# Substitutions in a minibinder against a peptidyl-prolyl cis-trans isomerase

The target is a peptidyl-prolyl cis-trans isomerase from Gammaproteobacteria.

Target sequence: MSGELSCVHEQARVYAHMTLMLDDGSVADSSRANGKPALIELGNESVSAALEQQLLGMKVGDKKTFKLAANDAFGESNPNLIQFMDIQNFPQDIDVSEGAVLAFEQPSGEPMPGIIREVQGHSVKVDFNHPLAGHTVTFEIEVLSIDNPPQTH

Starting binder sequence: MKKYRAFRLEYENPKDPELILEAIVFISEEFIEKYGEEGLEKLLFFIRTEIKPQYKGYTLKGVEEIEPDPDLLPESARNQAVYVSKRFFRKR

The predicted pose of the binder on its target:
């Protein structure tokens, strides 16, 4: 039974339960709350290099808890990602209120979510930082399965 | 006219576990068609984690796709790619 000895390699597709916790002990996100495992793909830049390094070598059934500083997790908060926009430039059918989540489009064509932080007169402060930017994040990961390439001759 | 998928997020406050924060997230099918399931998951992750900074101490307890309730989607937001409706209530 050779497949049971497999571990997480570069390029693996890993199904895992993952819980993200902040330093105050609260859960920021959890695949367990959704009832569905998370899919983690290594080798295609979908997750940070630090997270990949933590996963390499893990086996099915392994459970690991580790803490990543902001630079290794979701990045530091970047003041260049805070933009001030004129409210008159927003379409009239868009709810521009504090706390609203809007989906903007980058020049690359990818979506860029942003949060309305403040509306003062005609000035709208939009924050494009990931909400976990600037936070140390504790990851709890339990590996459920590892998809490896088929062995052929 | 626009079609949406809706997701219910439930948060509990560990200092007052009977107090529940419910967020209903509407995401347009147009957004999902354009950006796929990967784009949907990235946006939902962004939203789930944004609720935490606004409501410090709350812990995510549940995520569920539900049938969209059009009464929760105001006219001013009908053409948005995403809209979030929030409420607090106390369970017994």
């Amino acid at each position: 039974m050779s497949g049971e000895l497999s571990c997480v390699h570069e390029q693996a597709r890993v199904y895992a339960h993952m819980t993200l916790m902040l330093d105050d002990g609260s859960v920021a996100d959890s695949s367990r709350a959704n009832g569905k495992p998370a899919l983690i793909e290594l080798g295609n830049e979908s997750v940070s290099a630090a997270l990949e390094q933590q996963l390499l070598g893990m086996k099915v059934g392994d459970k690991k808890t580790f803490k990543l500083a902001a630079n290794d997790a979701f990045g530091e908060s970047n003041p260049n990602l805070i933009q001030f926009m004129d409210i008159q430039n927003f379409p009239q059918d868009i709810d521009v209120s504090e706390g609203a989540v809007l989906a903007f489009e980058q020049p690359s064509g990818e979506p860029m979510p942003g949060i309305i932080r403040e509306v003062q007169g005609h000035s709208v402060k939009v924050d494009f930082n990931h909400p976990l930017a600037g936070h140390t994040v504790t990851f709890e990961i339990e590996v459920l399965s590892i998809d490896n390439p088929p062995q052929t001759h | 006219m626009k079609k949406y998928r809706a997701f219910r997020l439930e948060y509990e406050n560990p200092k007052d576990p009977e107090l529940i924060l419910e967020a209903i997230v509407f995401i347009s099918e147009e957004f999902i068609e354009k950006y796929g399931e990967e784009g949907l998951e990235k946006l939902l992750f962004f939203i789930r984690t944004e609720i935490k900074p606004q409501y410090k101490g709350y812990t995510l307890k549940g995520v569920e796709e539900i049938e969209p309730d059009p009464d929760l989607l105001p006219e001013s937001a009908r053409n948005q790619a995403v809209y979030v409706s929030k409420r607090f209530f106390r369970k017994r």

All structures, and all gains, losses or ties in binding, are computed rather than measured.

## Variant 1

Against the target, K42L+E50L makes for a far worse predicted binder, with no reliable model of the complex. Both sites lie in the binder's second helix. Lys42 has no persistent target contact in the parent, whereas Glu50 rests against target Ile115 and Pro131 and forms a salt bridge with Arg117. Leucine cannot form that bridge, but the two substitutions are not separated, so the cause remains open.

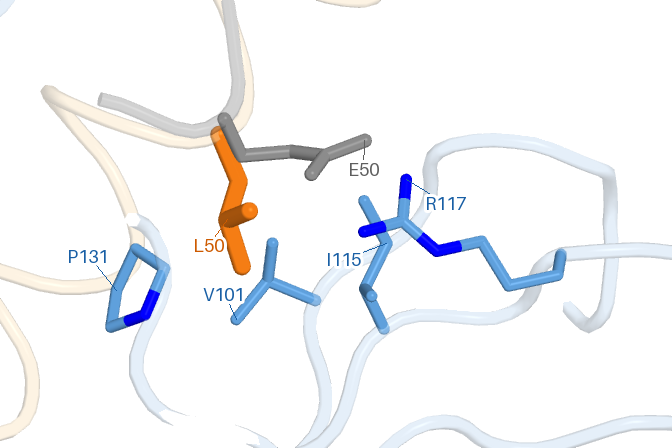
E50L near target Val101, Ile115, Arg117 and Pro131, with the old side chain in gray, the new one in orange and target residues in blue. Here and below, any dashes link polar atoms that lie close in one sampled model; the text counts only contacts that most of the models share.

## Variant 2

If K52A+G57A+L60E+G62Q is introduced, predicted binding goes down sharply and the binder's placement becomes uncertain. In the parent, Lys52 hydrogen-bonds to target Ser26 and lies along Val27 and Ala28, while the binder's Gly57 and Gly62 only graze the target. Leu60, in the binder's third strand, pairs backbones with target Val27 and contacts Asp29 and Ala33. Alanine removes most of the lysine side chain, and glutamate may be repelled by Asp29; either could contribute.

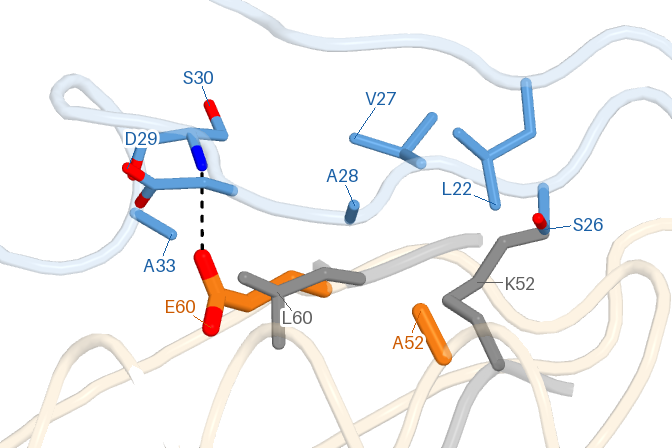
L60E and K52A beside target Ser26, Val27, Ala28, Asp29 and Ala33.

## Variant 3

With L43A+F46Y+E50D+S76Y in place, predicted binding falls steeply, and no dependable complex emerges. The parent's Leu43 touches target Pro113, and its Phe46 occupies a largely nonpolar patch formed by target Val101, Pro113, Gly114, Ile115 and Pro131. The variant shrinks the leucine, adds a hydroxyl to the ring and shortens the acid that reaches target Arg117. Binder Ser76 is peripheral, so disruption along the second helix is a plausible, untested explanation.

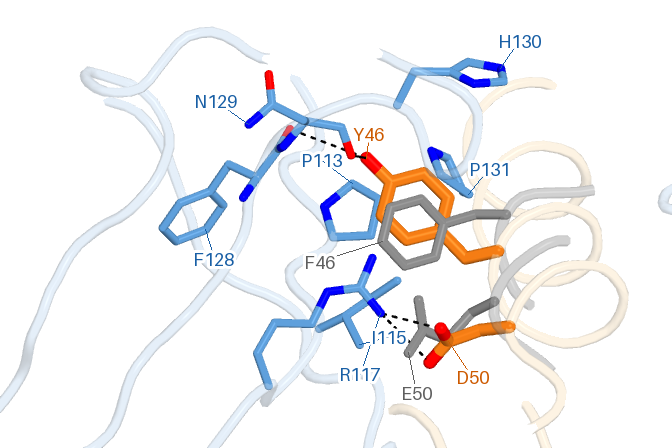
F46Y and E50D near target Pro113, Ile115, Arg117 and Pro131.

## Variant 4

Variant L60K, assessed against the target, shows a large loss in predicted affinity and no trustworthy bound arrangement. This single substitution replaces the leucine lying against target Asp29 and Ala33. Although lysine could in principle pair with Asp29, the site appears to prefer a nonpolar side chain, perhaps because a charge is costly to bury where binder and target backbones meet.

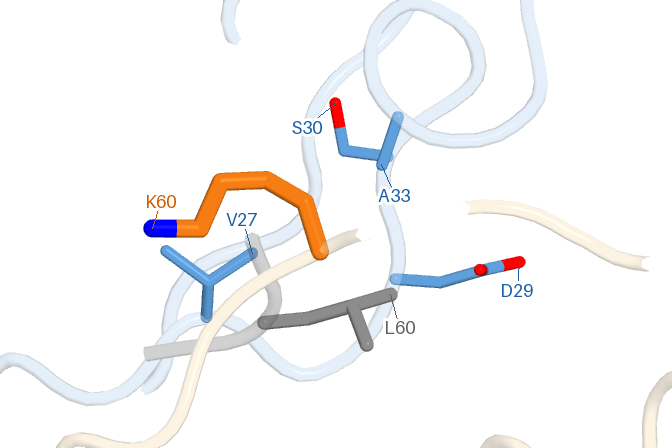
L60K beside target Val27, Asp29, Ser30 and Ala33.

## Variant 5

Against the target, Y35L+R48Y+Y58T+Q80R makes for a much weaker predicted binder that cannot be positioned with confidence. The parent's Tyr35 covers target Glu110 and Pro111, and its Arg48 forms a salt bridge with target Asp29. Binder Gln80 contacts target Ile94 and hydrogen-bonds to the Asp95 backbone, while binder Tyr58 is marginal. Several separate contact regions change together, so no single substitution can be blamed.

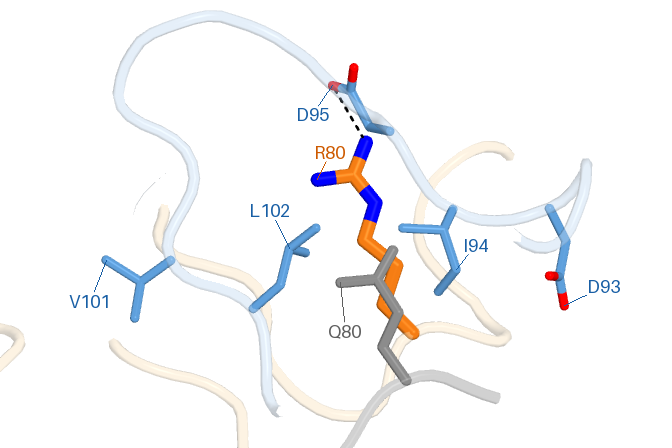
Q80R near target Asp93, Ile94 and Asp95.

## Variant 6

If L60I is introduced, predicted binding goes up, and this variant becomes the parent. Binder Ile60 keeps the backbone hydrogen bond with target Val27 and the contacts with Asp29 and Ala33. Isoleucine is nonpolar and its β-branching generally suits strands, but the unchanged contacts do not explain the gain.

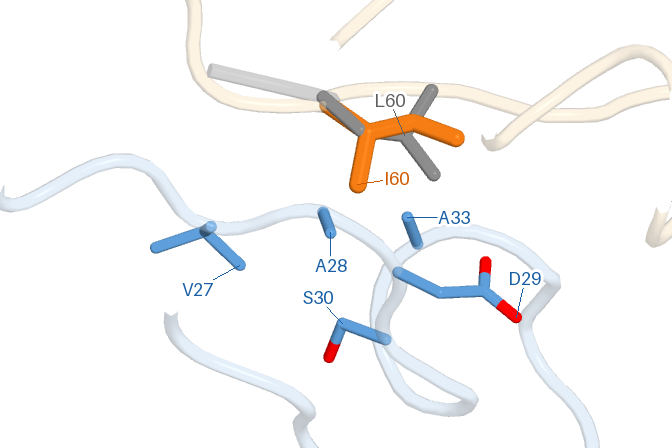
L60I against target Val27, Asp29 and Ala33.

## Variant 7

With Y35F+K52F in place, predicted binding falls drastically and the complex is no longer reliably modelled. In the current parent, Tyr35 of the first helix hydrogen-bonds to target Glu105 and the Gly109 backbone, and Lys52 hydrogen-bonds to target Ser26. Phenylalanine has no polar group to supply these bonds. Their loss may explain the result, although neither site is tested alone.

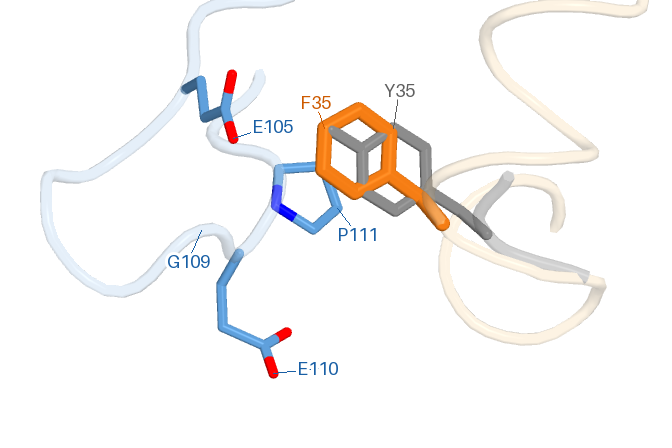
Y35F near target Glu105, Gly109, Glu110 and Pro111.

## Variant 8

Variant T59S+I60L+S76K+Q80N, assessed against the target, shows a gain in predicted affinity and is carried forward. Binder Ser59 hydrogen-bonds to the target Val27 backbone, where the parent's threonine merely touches that residue. In a binder loop, Lys76 replaces a glancing serine contact with a salt bridge to target Asp95. Binder Asn80 retains the hydrogen bond to the Asp95 backbone and fits more closely against that residue.

These polar additions may outweigh the lost contacts of binder Phe46 with target Gly114 and of binder Ile47 with target Val101. Position 60 returns to leucine with the same partners, so isoleucine is not required there.

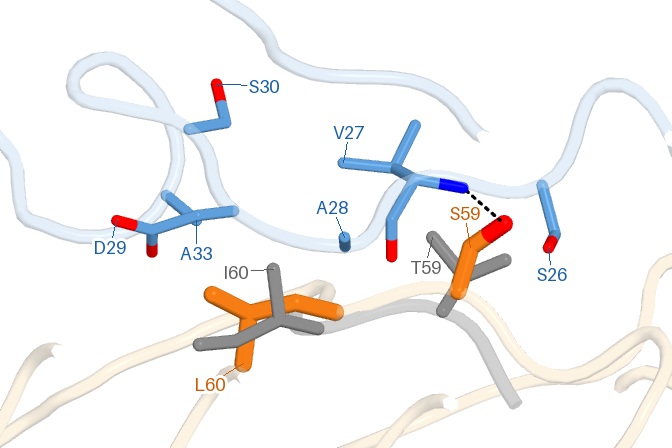
I60L and T59S along target Val27, Asp29 and Ala33.

## Variant 9

Against the target, E50Y+V63S makes for a better predicted binder, which becomes the parent. Binder Tyr50 gives up the salt bridge with target Arg117 but keeps Ile115 and Pro131, reaches Val101 and hydrogen-bonds to the Gly99 backbone. A ring with a polar tip seems well matched to this nonpolar surface with backbone at its edge.

Binder Ser63 preserves the backbone pairing with target Ala33 and the contact with Asn34, and binder Ile47 regains target Val101. The contacts point to Tyr50 without isolating it, and show that the Arg117 bridge is dispensable.

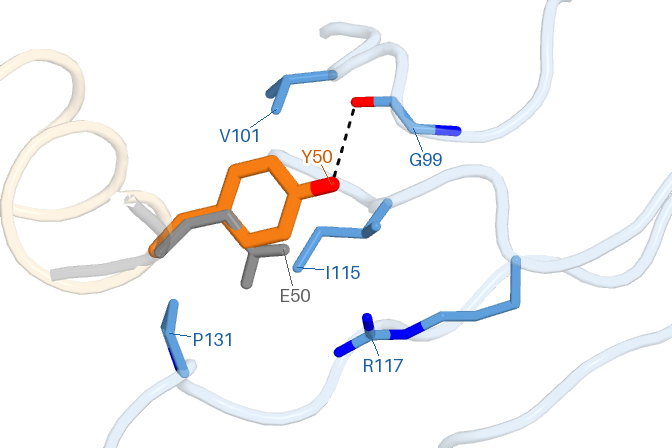
E50Y among target Gly99, Val101, Ile115, Arg117 and Pro131.

## Variant 10

If Y58T+S63T+A77Y+N80L is introduced, predicted binding goes down markedly. Binder Thr63 adds a hydrogen bond to target Asn34, binder Tyr77 settles against target Ile94 and Asp95, and binder position 58 stays marginal. Leu80, however, keeps target Ile94 but loses Asp95, including the hydrogen bond. The binder's Phe31 and Ile47 also separate from target Ala103 and Val101, respectively. These losses may matter more than the added contacts.

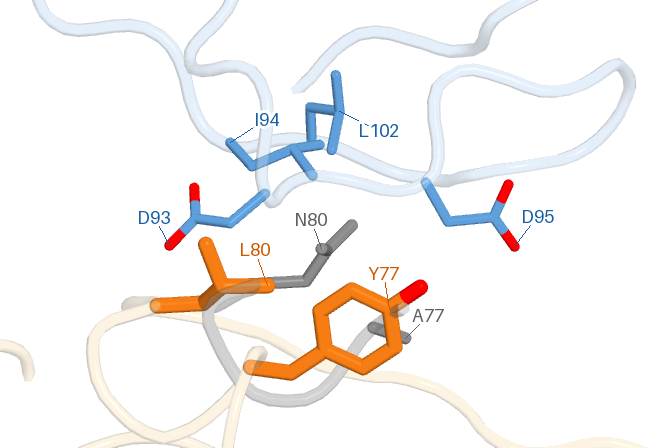
N80L and A77Y beside target Asp93, Ile94 and Asp95.

## Variant 11

With F46L+R48Q+K76H in place, predicted binding falls sharply, leaving no credible model of the complex. Leucine offers less surface than the parent's Phe46 to target Val101, Pro113, Ile115 and Pro131. Glutamine and mostly neutral histidine are poor replacements for the salt bridges from binder Arg48 and Lys76 to target Asp29 and Asp95, respectively. Any of these changes could contribute.

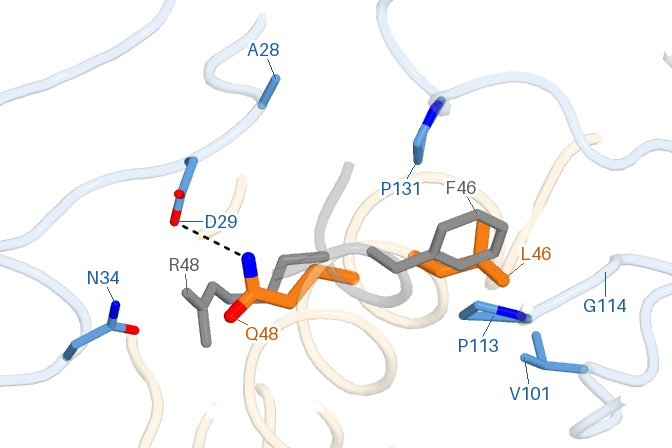
F46L and R48Q near target Asp29, Val101, Pro113 and Pro131.

## Variant 12

Variant D71S+R92N, assessed against the target, shows essentially no change in predicted affinity, and the parent is retained. Neither binder loop position makes a lasting target contact before or after substitution, consistent with the neutral result.

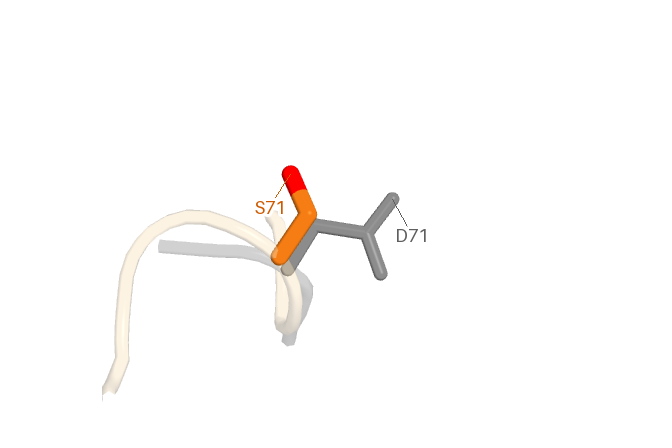
D71S, with no target residue close enough to be drawn.

## Variant 13

Against the target, T49Y+S59L makes for a far poorer predicted binder with no well-defined placement. The parent's Thr49 sits against target His130 and Leu132, where tyrosine may be too large. Leucine at binder position 59 adds bulk and removes the hydroxyl available to bond with the target Val27 backbone. Crowding at either site is plausible.

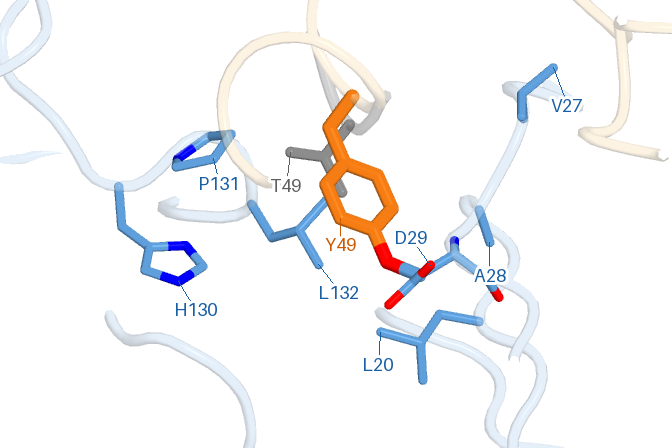
T49Y near target Ala28, His130, Pro131 and Leu132.

## Variant 14

If G39E+P53V+V82I is introduced, predicted binding goes up, and the variant becomes the parent. Binder Glu39 reaches target Pro111, which glycine does not, and binder Val53 meets target Pro131, where proline only brushes Leu132. In the binder's fourth strand, Ile82 extends the contact with target Val101 to Leu102 and Ala103.

Binder Phe46 also gains target His130, while binder Ile47 loses Val101 and binder Arg48 fits less closely against Asp29 but keeps its salt bridge. Broader nonpolar contact may account for the gain, as may removing glycine and proline from the second helix.

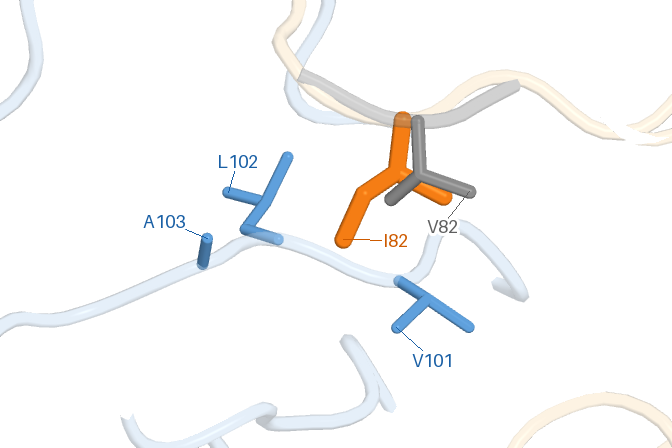
V82I against target Val101, Leu102 and Ala103.

## Variant 15

With F46R+T49I+N80M+A81S in place, predicted binding falls. Binder Arg46 keeps target Pro113, His130 and Pro131 but loses Val101 and Ile115, suggesting that a charged chain covers this patch less well than a ring. Binder Ile49 trades target His130 for Ala28 and Pro131, and binder Ser81 only skims target Ala103.

Binder Met80 loses the hydrogen bond to the target Asp95 backbone, and the bonds from binder Tyr50 and Asn79 to the target's Gly99 and Asp93 backbones also disappear. The decline may reflect both nonpolar and polar losses.

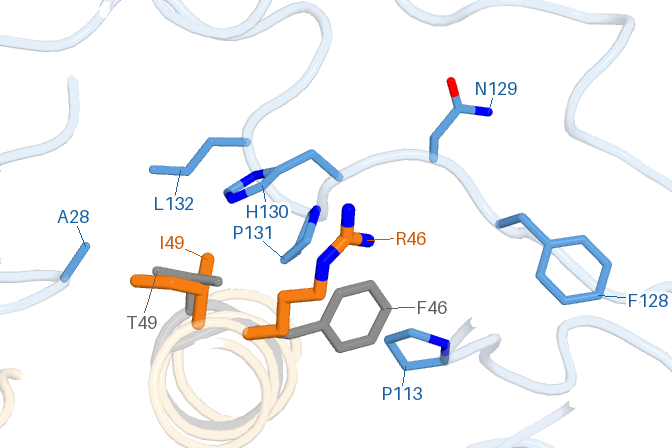
F46R and T49I near target Ala28, Pro113, His130, Pro131 and Leu132.

## Variant 16

Variant K34Y+Y50T+S63N+K76R, assessed against the target, shows a loss in predicted affinity. Binder Tyr34 replaces a salt bridge to target Glu105 with hydrogen bonds to Glu105 and the Gly109 backbone, while binder Tyr35 loses its own bond to Glu105. Binder Thr50 keeps its nonpolar partners but no longer bonds to target Gly99.

Binder Asn63 gains a hydrogen bond to target Asn34, and binder Arg76 keeps the target Asp95 bridge while adding a backbone bond. These additions evidently do not compensate, perhaps because of the lost Glu105 bridge or the smaller residue at position 50.

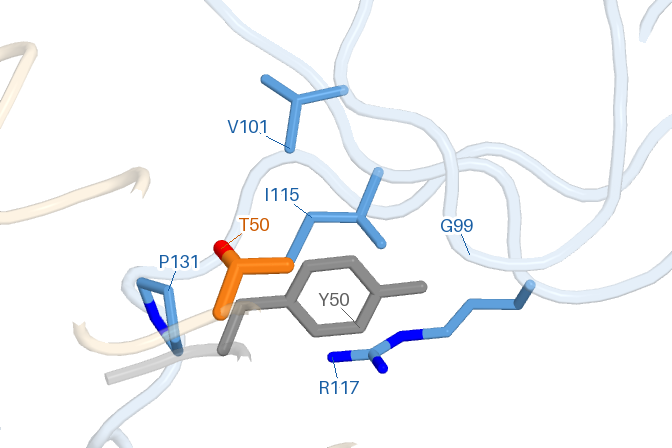
Y50T near target Gly99, Val101, Ile115 and Pro131.

## Variant 17

Against the target, T49A+G57D+G62S+D71S makes for an essentially unchanged predicted binder, and the parent stays. Binder Ala49 keeps target Leu132 and exchanges His130 for Pro131, while binder Phe45 gains Leu132. The other three sites make little or no target contact. Position 49 therefore appears to tolerate a smaller side chain and to need no hydroxyl.

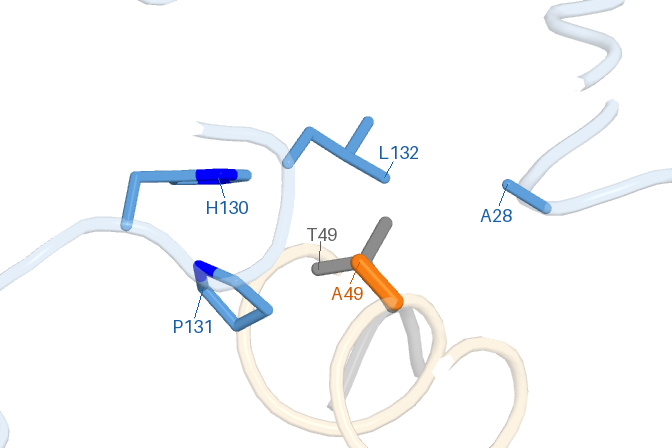
T49A beside target Ala28, His130, Pro131 and Leu132.

## Variant 18

If Y50R+S63F is introduced, predicted binding stays about level, and the parent is kept. Binder Arg50 reproduces the tyrosine's hydrogen bond to target Gly99 and its contacts with Val101, Ile115 and Pro131, despite the like charge of nearby Arg117. Binder Phe63 preserves the backbone pairing with target Ala33, although binder Glu41 loses its salt bridge to target Lys36. The result suggests that reach and a hydrogen-bond donor matter more than aromaticity at position 50.

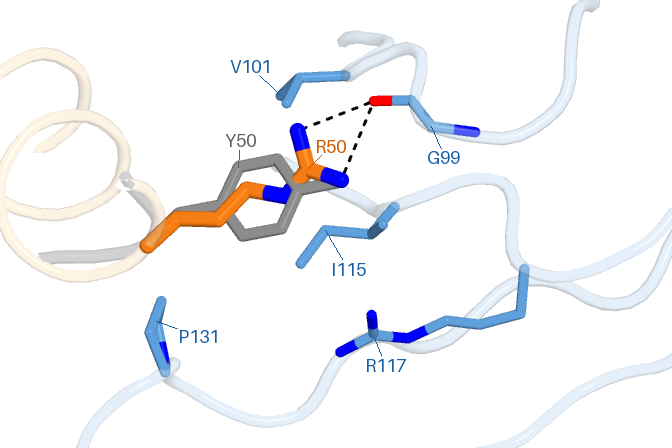
Y50R among target Gly99, Val101, Ile115, Arg117 and Pro131.

## Final design and target preferences

The best design is variant 14, which carries G39E+E50Y+P53V+T59S+V63S+S76K+Q80N+V82I relative to the start. Its predicted binding is far better than that of the starting binder, and its interface is modelled with confidence.

Final binder sequence: MKKYRAFRLEYENPKDPELILEAIVFISEEFIEKYGEEELEKLLFFIRTYIKVQYKGYSLKGSEEIEPDPDLLPEKARNNAIYVSKRFFRKR

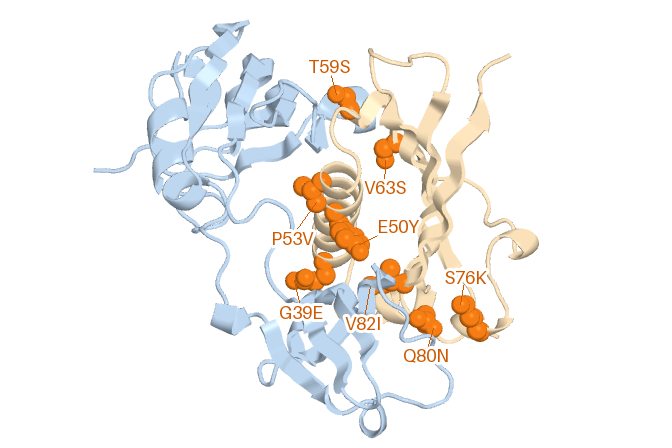
The final complex, with the target in pale blue, the binder in pale orange and side chains that differ from the start as orange spheres.

The predictions favor broad nonpolar coverage by the binder's second helix, with Phe45 against target Leu20, Phe74 and His130, and Phe46 across target Val101, Pro113, Ile115 and Pro131. Binder Val53 and Ile82 extend this surface. Position 49 suits a small residue, and position 50 a long donor, tyrosine or arginine, that reaches the target Gly99 backbone.

In the binder's third strand, the favored pattern is serine at 59 and leucine or isoleucine at 60, against target Val27. Position 63 pairs with target Ala33 through its backbone and accepts varied side chains. Around the edges, the favored designs place binder Lys34, Arg48 and Lys76 against target Glu105, Asp29 and Asp95, respectively, and keep hydrogen bonds from binder Tyr35, Lys52 and Asn80.

The predictions disfavor lysine at binder position 60, the only loss traced to a single substitution. Combined variants also argue, less firmly, against replacing Phe46, adding bulk at 49 or 59, and removing the polar groups at 35, 52 or 80.